The target is the transcriptional regulator MntR from a Gemmatimonadota bacterium: MILHYLPIMKDTGLSRSAEDYLKAVYSLNERGEAAGTNELARALEVQPGSVSGMIRRLAEEGLLEHEPYRGVRLTAEGSREALKILRRHRIIESFLVRRLGYDWEDVHAEAERLEHAASDRLIDRMAEAMGNPTTDPHGAPIPNREGKIDATPWPRLDEVAAGRRVTVRAVSDEDPERLRYFKSVSVVPGARAVVQRSGTDGGPVTLMVDGASEPLSMRPAVARRVAVAEM

The starting design was a 74-residue minibinder: MRRRRRRRRRIIRKLRQLLRRIRRRRASGDANNEDLREFFQEFIEILEEMAEDGVEYDEEIEELIFEILQEFLN

The predicted pose of the binder on its target:
């Protein structure tokens, strides 16, 4: 991998590869974990050897902090840049679903293509046309123009005790098959349900979605992708 | 540079052609969501080419982009 220095084509001034790295680190850090070389290589589908070079370059630019044995995390400036990229991504996904009729499981790859090419002015026009949404179709918060984001630490479905009522806040998954599954069982933003069996012991999570005829069961790894508000 | 100016002209031609095709399809009354998605994919391809070729978002290109976006909004 090479940090590709394009002329001033984007408002951020970062290459596509650099932007992808910052977004990936943000996602890992959001979960409260430092981003390791293997985690980043998997997320970005690149060789682990390529990760080290980009990390060093981004750290030299003041966007990442290198933490021995824990990988990297974003600096304050790195976070600002990552949130600009995330905003572009989430506005584009919202536009694709709301204006072009994409299914929510099909939008991620298309949004990835456009987010690196679109100017902030284009993104702002798309946002304005939709009434400046604050969440995307998956329930994820959309950063504002100033790089602020609702960072409410909603619990994950696999952490919820049996007997609790929940409202689904977001589904943080990019796998189209898993997104189709969630839609097929009505686990979507705004849905209400009762947790019948907790996943805290590593066993399956059982959930009774309001209006469903039968409870559903899912592995903790799948349930972990669902952010909820406990009632 | 001279190659950059040729690339810019190519981008403008592609944007204009796309805009005309969208307008023609909508004028016929046949445009559906699948057609719009295909046009939007073409739009994305042009923007990606622009970035790869180092073509800047100048006033003329931005105007064409916004006209195309407006067609998707209507």
């Amino acid at each position: 991998m090479i940090l590709h220095y394009l002329p001033i084509m984007k408002d951020t001034g970062l290459s596509r590869s650099a932007e992808d790295y910052l977004k990936a680190v943000y996602s890992l850090n959001e979960r409260g974990e430092a981003a390791g070389t293997n985690e980043l290589a998997r997320a970005l589908e690149v060789q682990p050897g390529s990760v080290s070079g980009m990390i060093r370059r981004l750290a030299e630019e003041g966007l990442l902090e290198h933490e021995p044995y824990r990988g990297v995390r974003l600096t304050a400036e790195g976070s600002r840049e990552a949130l600009k990229i995330l905003r572009r991504h989430r506005i584009i996904e919202s536009f694709l679903v709301r204006r072009l009729g994409y299914d929510w499981e099909d939008v991620h790859a298309e949004a990835e293509r456009l987010e690196h090419a679109a100017s902030d002015r284009l993104i702002d026009r798309m946002a304005e046309a939709m009434g400046n949404p604050t969440t995307d179709p998956h329930g994820a918060p959309i950063p504002n123009r100033e790089g602020k984001i609702d960072a409410t630490p909603w619990p994950r479905l696999d952490e919820v005790a049996a007997g609790r009522r929940v409202t689904v806040r977001a589904v943080s998954d990019e796998d189209p098959e898993r997104l189709r599954y969630f839609k097929s069982v009505s686990v979507v933003p705004g849905a209400r349900a009762v947790v019948q069996r907790s996943g805290t012991d590593g066993g399956p999570v059982t959930l009774m979605v309001d209006g469903a005829s039968e409870p559903l069961s899912m592995r903790p790894a799948v349930a972990r992708r669902v952010a909820v508000a406990e009632m | 540079m001279r190659r950059r100016r040729r690339r810019r002209r190519r981008i403008i031609r592609k944007l204009r052609q796309l805009l005309r095709r969208i307008r023609r399809r909508r004028a016929s009354g046949d445009a559906n969501n699948e057609d719009l998605r295909e046009f939007f994919q073409e739009f994305i391809e042009i923007l990606e080419e622009m970035a790869e070729d180092g073509v800047e978002y100048d006033e003329e290109i931005e105007e064409l982009i916004f006209e195309i976006l407006q067609e998707f909004l209507n």

The site on MntR had a hydrophobic center formed by Phe95, Leu96, Leu100, Leu114, Leu122 and Met126, bordered by Tyr102 and the charged residues Glu110, Arg113, Arg121 and Arg125. The binder laid its second and third helices across it. All structures and outcomes here were computed from models of the interface, not measured. Each round mutated the working design, the best binder so far, and was judged against it.

## Round 1: Leu47Tyr

Binder Leu47, on helix 2, only grazed target Leu114, Ala117 and Leu122. Changing it to tyrosine was predicted to be harmful, so leucine stayed. The mutant could not be placed reliably, perhaps because there was little room for a large, polar-tipped ring.

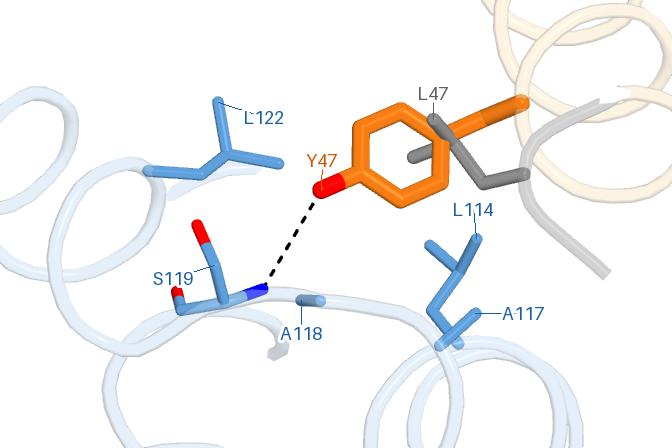
Leu47Tyr, with the old side chain gray, the new one orange, and target residues including Leu114, Ala117 and Leu122 blue. These views use one predicted model apiece and draw its polar contacts as dashes; the discussion ignores those that don't recur across predictions.

## Round 2: Glu48Trp, Ile65Tyr, Phe66Trp

Binder Glu48 formed a salt bridge with target Arg113. On helix 3, Ile65 rested on target Leu122, and Phe66 spanned target Arg121, Leu122 and Arg125. The three mutations gave a predicted loss and were dropped. No dependable binding mode emerged, leaving added bulk and the removed charge as possible causes.

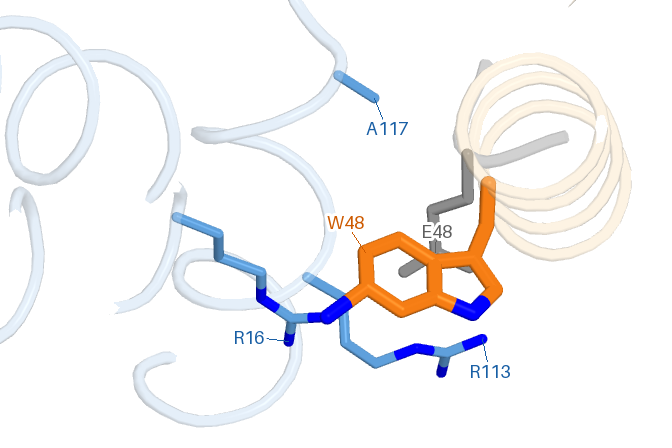
Glu48Trp beside target Arg16, Arg113 and Ala117.

## Round 3: Arg3Gln, Gln41Arg, Ala51Gln

On helix 2, binder Gln41 hydrogen-bonded to target Glu110, while Ala51, like Arg3 on helix 1, had no lasting contact. The mutations brought a large predicted gain, and all were kept.

Arg41 lay against target Glu110 and hydrogen-bonded to target Tyr102. Gln51 reached target Ile8 and hydrogen-bonded to the target backbone at His116, while Gln3 stayed uninvolved. The new polar anchors on helix 2 probably mattered, though no mutation was tested alone.

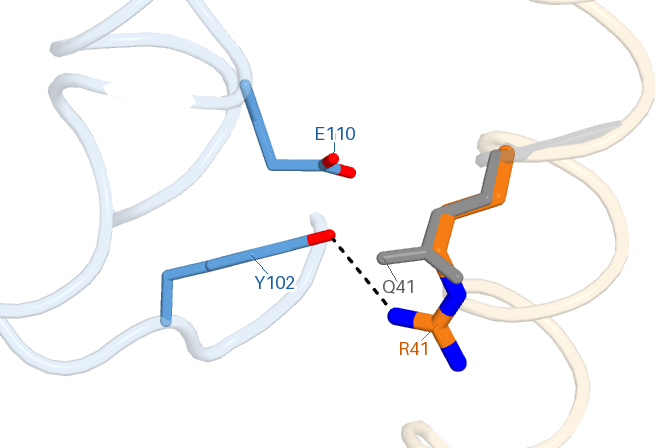
Gln41Arg with target Tyr102 and Glu110.

## Round 4: Phe43His, Glu48Asp, Phe66Tyr

Binder Phe43, on helix 2, brushed target Leu122, Glu48 paired with target Arg113, and Phe66 covered target Arg121, Leu122 and Arg125. This set was predicted to be very harmful and was discarded.

His43 remained marginal, Asp48 traded the salt bridge for contact with target Ala117, and Tyr66 held only target Arg125. Binder Ile44 also left target Arg113, so both helices may have contributed to the loss.

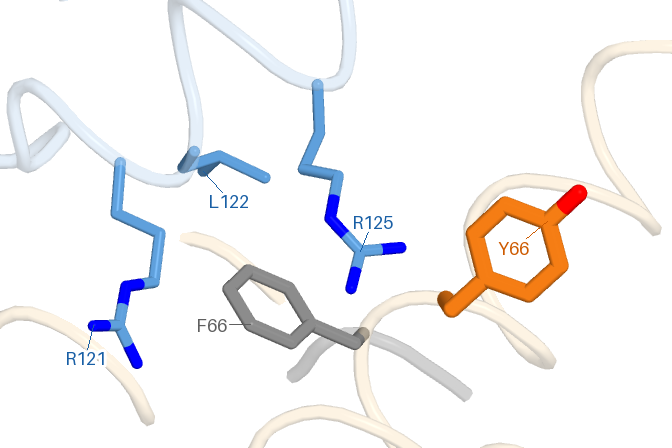
Phe66Tyr with target Arg121, Leu122 and Arg125.

## Round 5: Phe40Tyr, Arg41Ser, Phe72Leu

Binder Phe40, on helix 2, sat among target Phe95, Leu96, Leu100 and Leu114. Arg41 engaged target Tyr102 and Glu110, and Phe72, on helix 3, met target Phe95. A large predicted loss ruled these mutations out.

Tyr40 lost target Leu114 and Ser41 disengaged, although Leu72 retained target Phe95. The binder shifted, making some new contacts but breaking Gln51's hydrogen bond. A hydroxyl in the hydrophobic center and serine's short reach were both plausible costs.

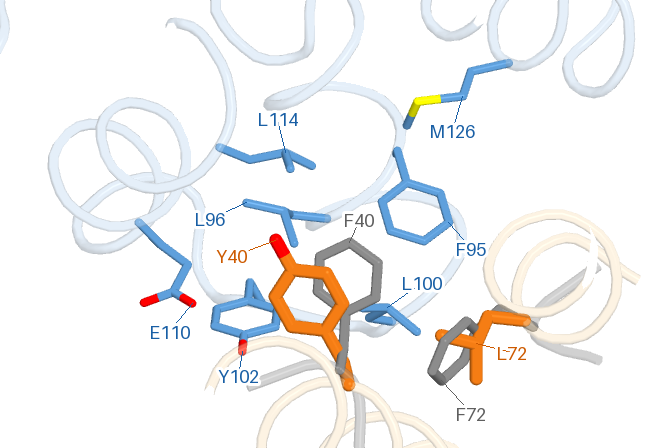
Phe40Tyr and Phe72Leu around target Phe95, Leu96, Leu100 and Leu114.

## Round 6: Glu62Asn

Binder Glu62, on helix 3, made a salt bridge with target Arg121. Replacing it with asparagine was predicted to be helpful, and the mutation joined the working design. Asn62 only skimmed that arginine, so the contacts did not explain the gain.

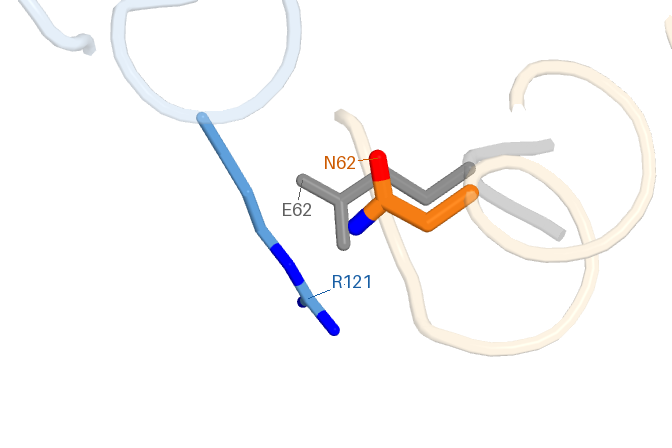
Glu62Asn next to target Arg121.

## Round 7: Phe66Leu

Binder Phe66, lying across target Arg121, Leu122 and Arg125, was now changed alone. Leucine produced a predicted loss and was not kept. It touched only target Arg125, suggesting that it could not cover the arginines' aliphatic stems as a flat ring did.

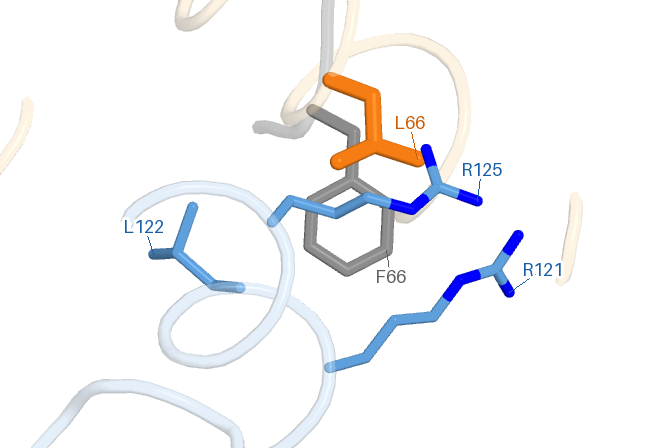
Phe66Leu with target Arg121, Leu122 and Arg125.

## Round 8: Ile44Val

Binder Ile44, on helix 2, leaned on target Arg113 and Leu114. Trimming it to valine was predicted to be harmless, but with no clear gain isoleucine stayed. Val44 kept both contacts, so the extra carbon apparently contributed little.

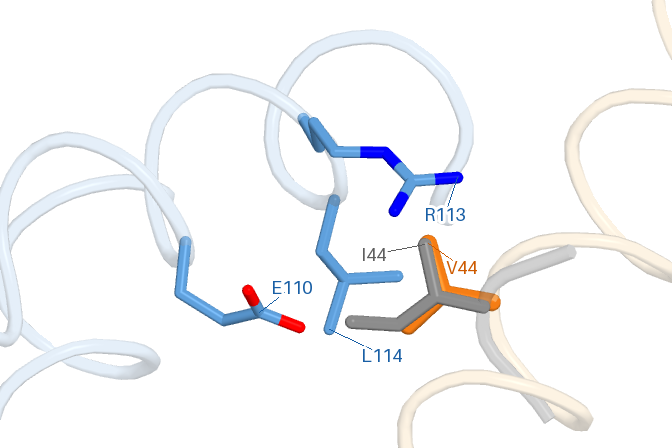
Ile44Val near target Glu110, Arg113 and Leu114.

## Round 9: Phe66Ile

Isoleucine replaced the binder ring that covered target Arg121, Leu122 and Arg125. The predicted loss was large, and Phe66 remained. Ile66 scarcely reached the two arginines and missed the leucine. Hydrophobicity alone seemed insufficient, and branching next to the backbone may have suited this helical position less than leucine's shape did.

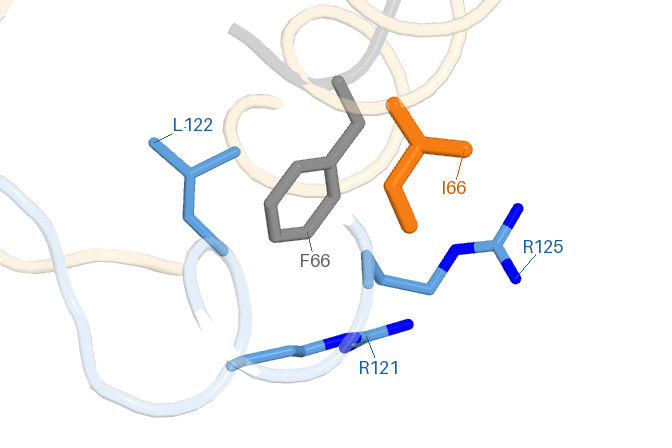
Phe66Ile with target Arg121, Leu122 and Arg125.

## Round 10: Phe40Trp, Glu48Asp, Gln70Glu

Binder Phe40 occupied the hydrophobic center, Glu48 paired with target Arg113, and Gln70, on helix 3, had no regular partner. Together the mutations were predicted to be very harmful, and none was retained.

Trp40 kept the ring's contacts and hydrogen-bonded to target Glu110, Asp48 preserved the salt bridge, and Glu70 added one with target Arg125. However, the binder moved, contacting target Ile8 and Met9 and losing its hydrogen bonds to the target backbone at His116 and Ala117. That displacement may have outweighed the new bonds.

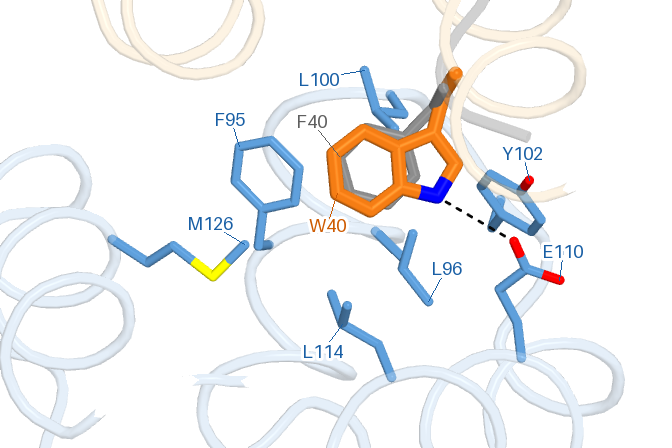
Phe40Trp among target Phe95, Leu96, Leu100, Glu110 and Leu114.

## Round 11: Arg5Trp, Leu69Met

Binder Arg5, on helix 1, grazed target Leu3, while Leu69, on helix 3, nestled against target Phe95, Arg125 and Met126. The pair gave a predicted loss and was set aside. Trp5 found no stable partner. Met69 exchanged target Arg125 for Leu122, which binder Phe66 stopped touching, hinting at competition between neighbors.

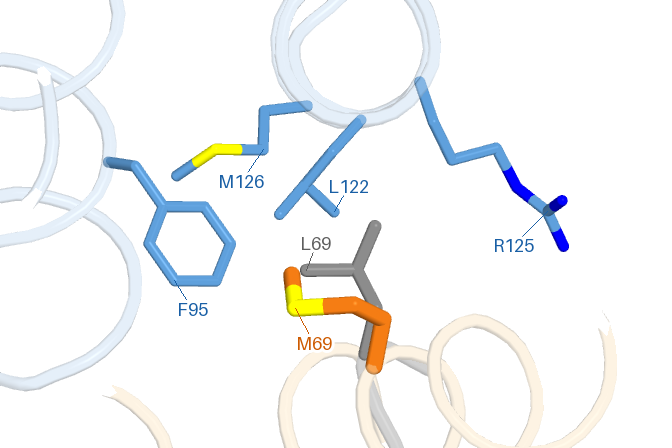
Leu69Met with target Phe95, Leu122, Arg125 and Met126.

## Round 12: Asn33Arg, Leu36Ile, Asn62Met

On helix 2, binder Asn33 lightly touched target Leu100 and Gly101, and Leu36 brushed the same leucine. Asn62 skimmed target Arg121. The combination was rejected after a large predicted loss.

Arg33 settled on target Gly101 and Met62 on target Arg121, while Ile36 stayed peripheral. Binder Arg37 and Phe66 lost their packing against target Leu100 and Leu122, respectively, possibly a poor exchange.

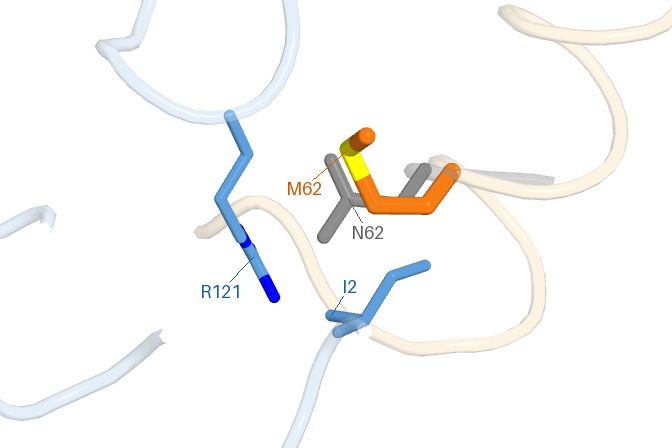
Asn62Met near target Ile2 and Arg121.

## Round 13: Glu59Trp, Leu69Met

Binder Glu59, early in helix 3, just reached target Arg121, and Leu69 contacted target Phe95, Arg125 and Met126. These mutations were predicted to be very harmful, leaving the working design unchanged.

Trp59 lay against target Tyr5 and hydrogen-bonded to it through its own backbone. Met69 repacked as before, binder Phe66 again lost target Leu122, and the binder shifted. Having appeared in two losses, methionine was suspect, although never isolated.

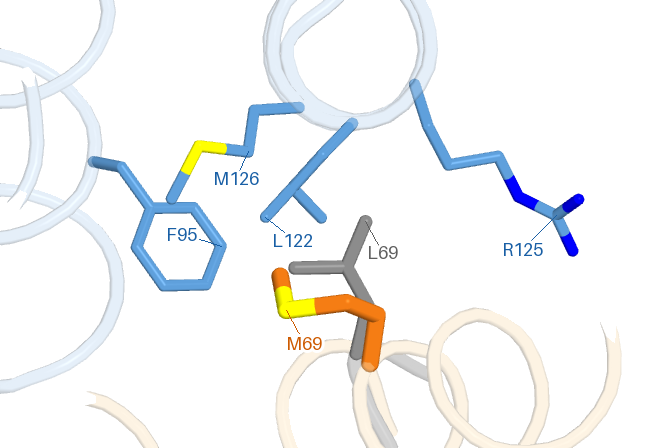
Leu69Met beside target Phe95, Leu122, Arg125 and Met126.

## Round 14: Asn33Met, Leu73Ile

Binder Asn33 grazed target Leu100 and Gly101, and Leu73, late in helix 3, contacted target Phe95, Arg99 and Ala129. A predicted gain carried both mutations forward.

Met33 packed against target Leu100. Ile73 kept target Phe95 and Ala129, with its backbone hydrogen-bonded to target Arg99. Better hydrophobic fit at the edge may have compensated for binder Arg37 losing its bond to target Gly101 and binder Phe72 leaving target Leu100. The credit could not be divided.

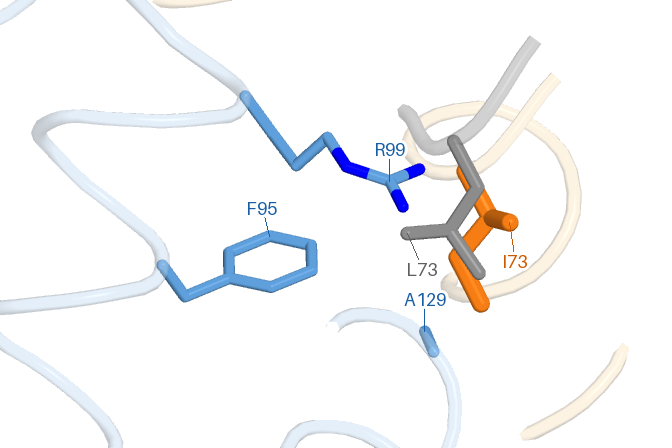
Leu73Ile with target Phe95, Arg99 and Ala129.

## Round 15: Met33Thr, Leu69Tyr, Phe72Gln

Binder Met33 covered target Leu100, Leu69 contacted target Phe95, Leu122, Arg125 and Met126, and Phe72 met target Phe95. The result was a large predicted loss, and the set was dropped. Its placement was too uncertain to read contacts, but three polar groups probably suited this oily surface poorly.

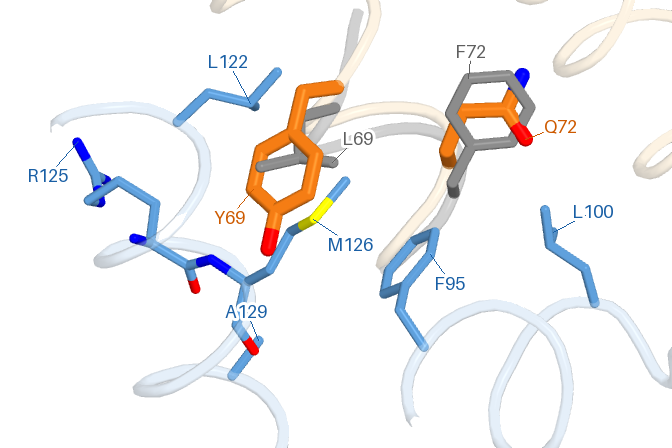
Leu69Tyr and Phe72Gln near target Phe95, Leu100, Leu122 and Met126.

## Round 16: Arg4Lys, Ile44Val, Glu45Arg

Binder Arg4, on helix 1, had no persistent contact. Ile44 touched target Glu110, Arg113 and Leu114, and neighboring Glu45 brushed that arginine. The mutations were predicted to be harmless but offered no clear gain and were not adopted.

Lys4 and Arg45 were unengaged, Val44 kept only target Leu114, and binder Glu48 gained a salt bridge with target Arg16. These changes may have balanced out.

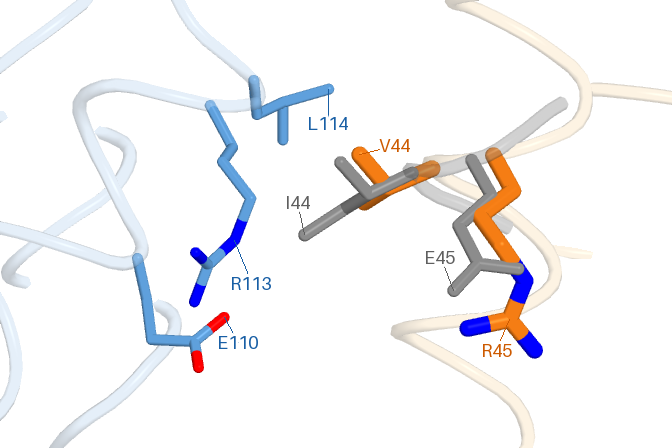
Ile44Val and Glu45Arg with target Glu110, Arg113 and Leu114.

## What MntR wants from a binder

The best design came from round 14 and carried Arg3Gln, Asn33Met, Gln41Arg, Ala51Gln, Glu62Asn and Leu73Ile. It had a confidently modeled interface and a large predicted gain over the start.

Its sequence was: MRQRRRRRRRIIRKLRQLLRRIRRRRASGDANMEDLREFFREFIEILEEMQEDGVEYDEEINELIFEILQEFIN

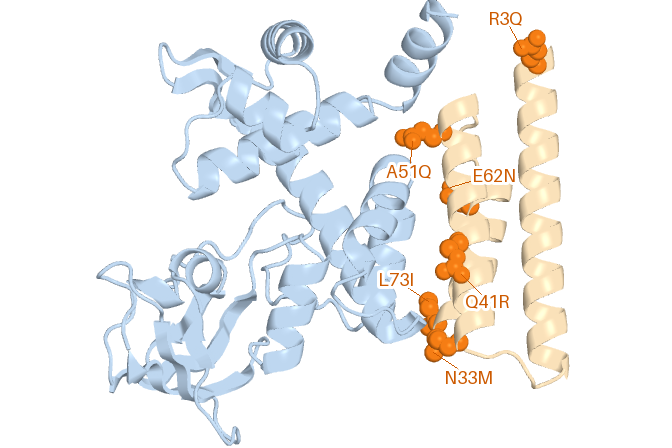
The final complex, with the target pale blue, the binder pale orange and side chains that differ from the start as orange spheres.

The predictions favor a closely fitted hydrophobic face on the binder: Phe40 and Leu69 in the center, Phe66 across target Arg121 and Arg125, and Met33, Ile65, Phe72 and Ile73 around them. Position 44 accepts isoleucine or valine.

At the rim, they favor long polar side chains. Binder Arg41 meets target Tyr102 and Glu110, and binder Glu48 pairs with target Arg113. Binder Arg37, Gln51 and Tyr57 hydrogen-bond to the target backbone at Leu100, His116 and Ala117, respectively. At binder position 62, asparagine is preferred to a salt-bridging glutamate.

The clearest things to avoid are leucine and isoleucine at binder position 66 and tyrosine at 47. Less certainly, since the mutations came in groups, the predictions disfavor bulkier or more polar residues in the center, aspartate at 48, methionine at 69, and new contacts that come with a shift of the whole binder.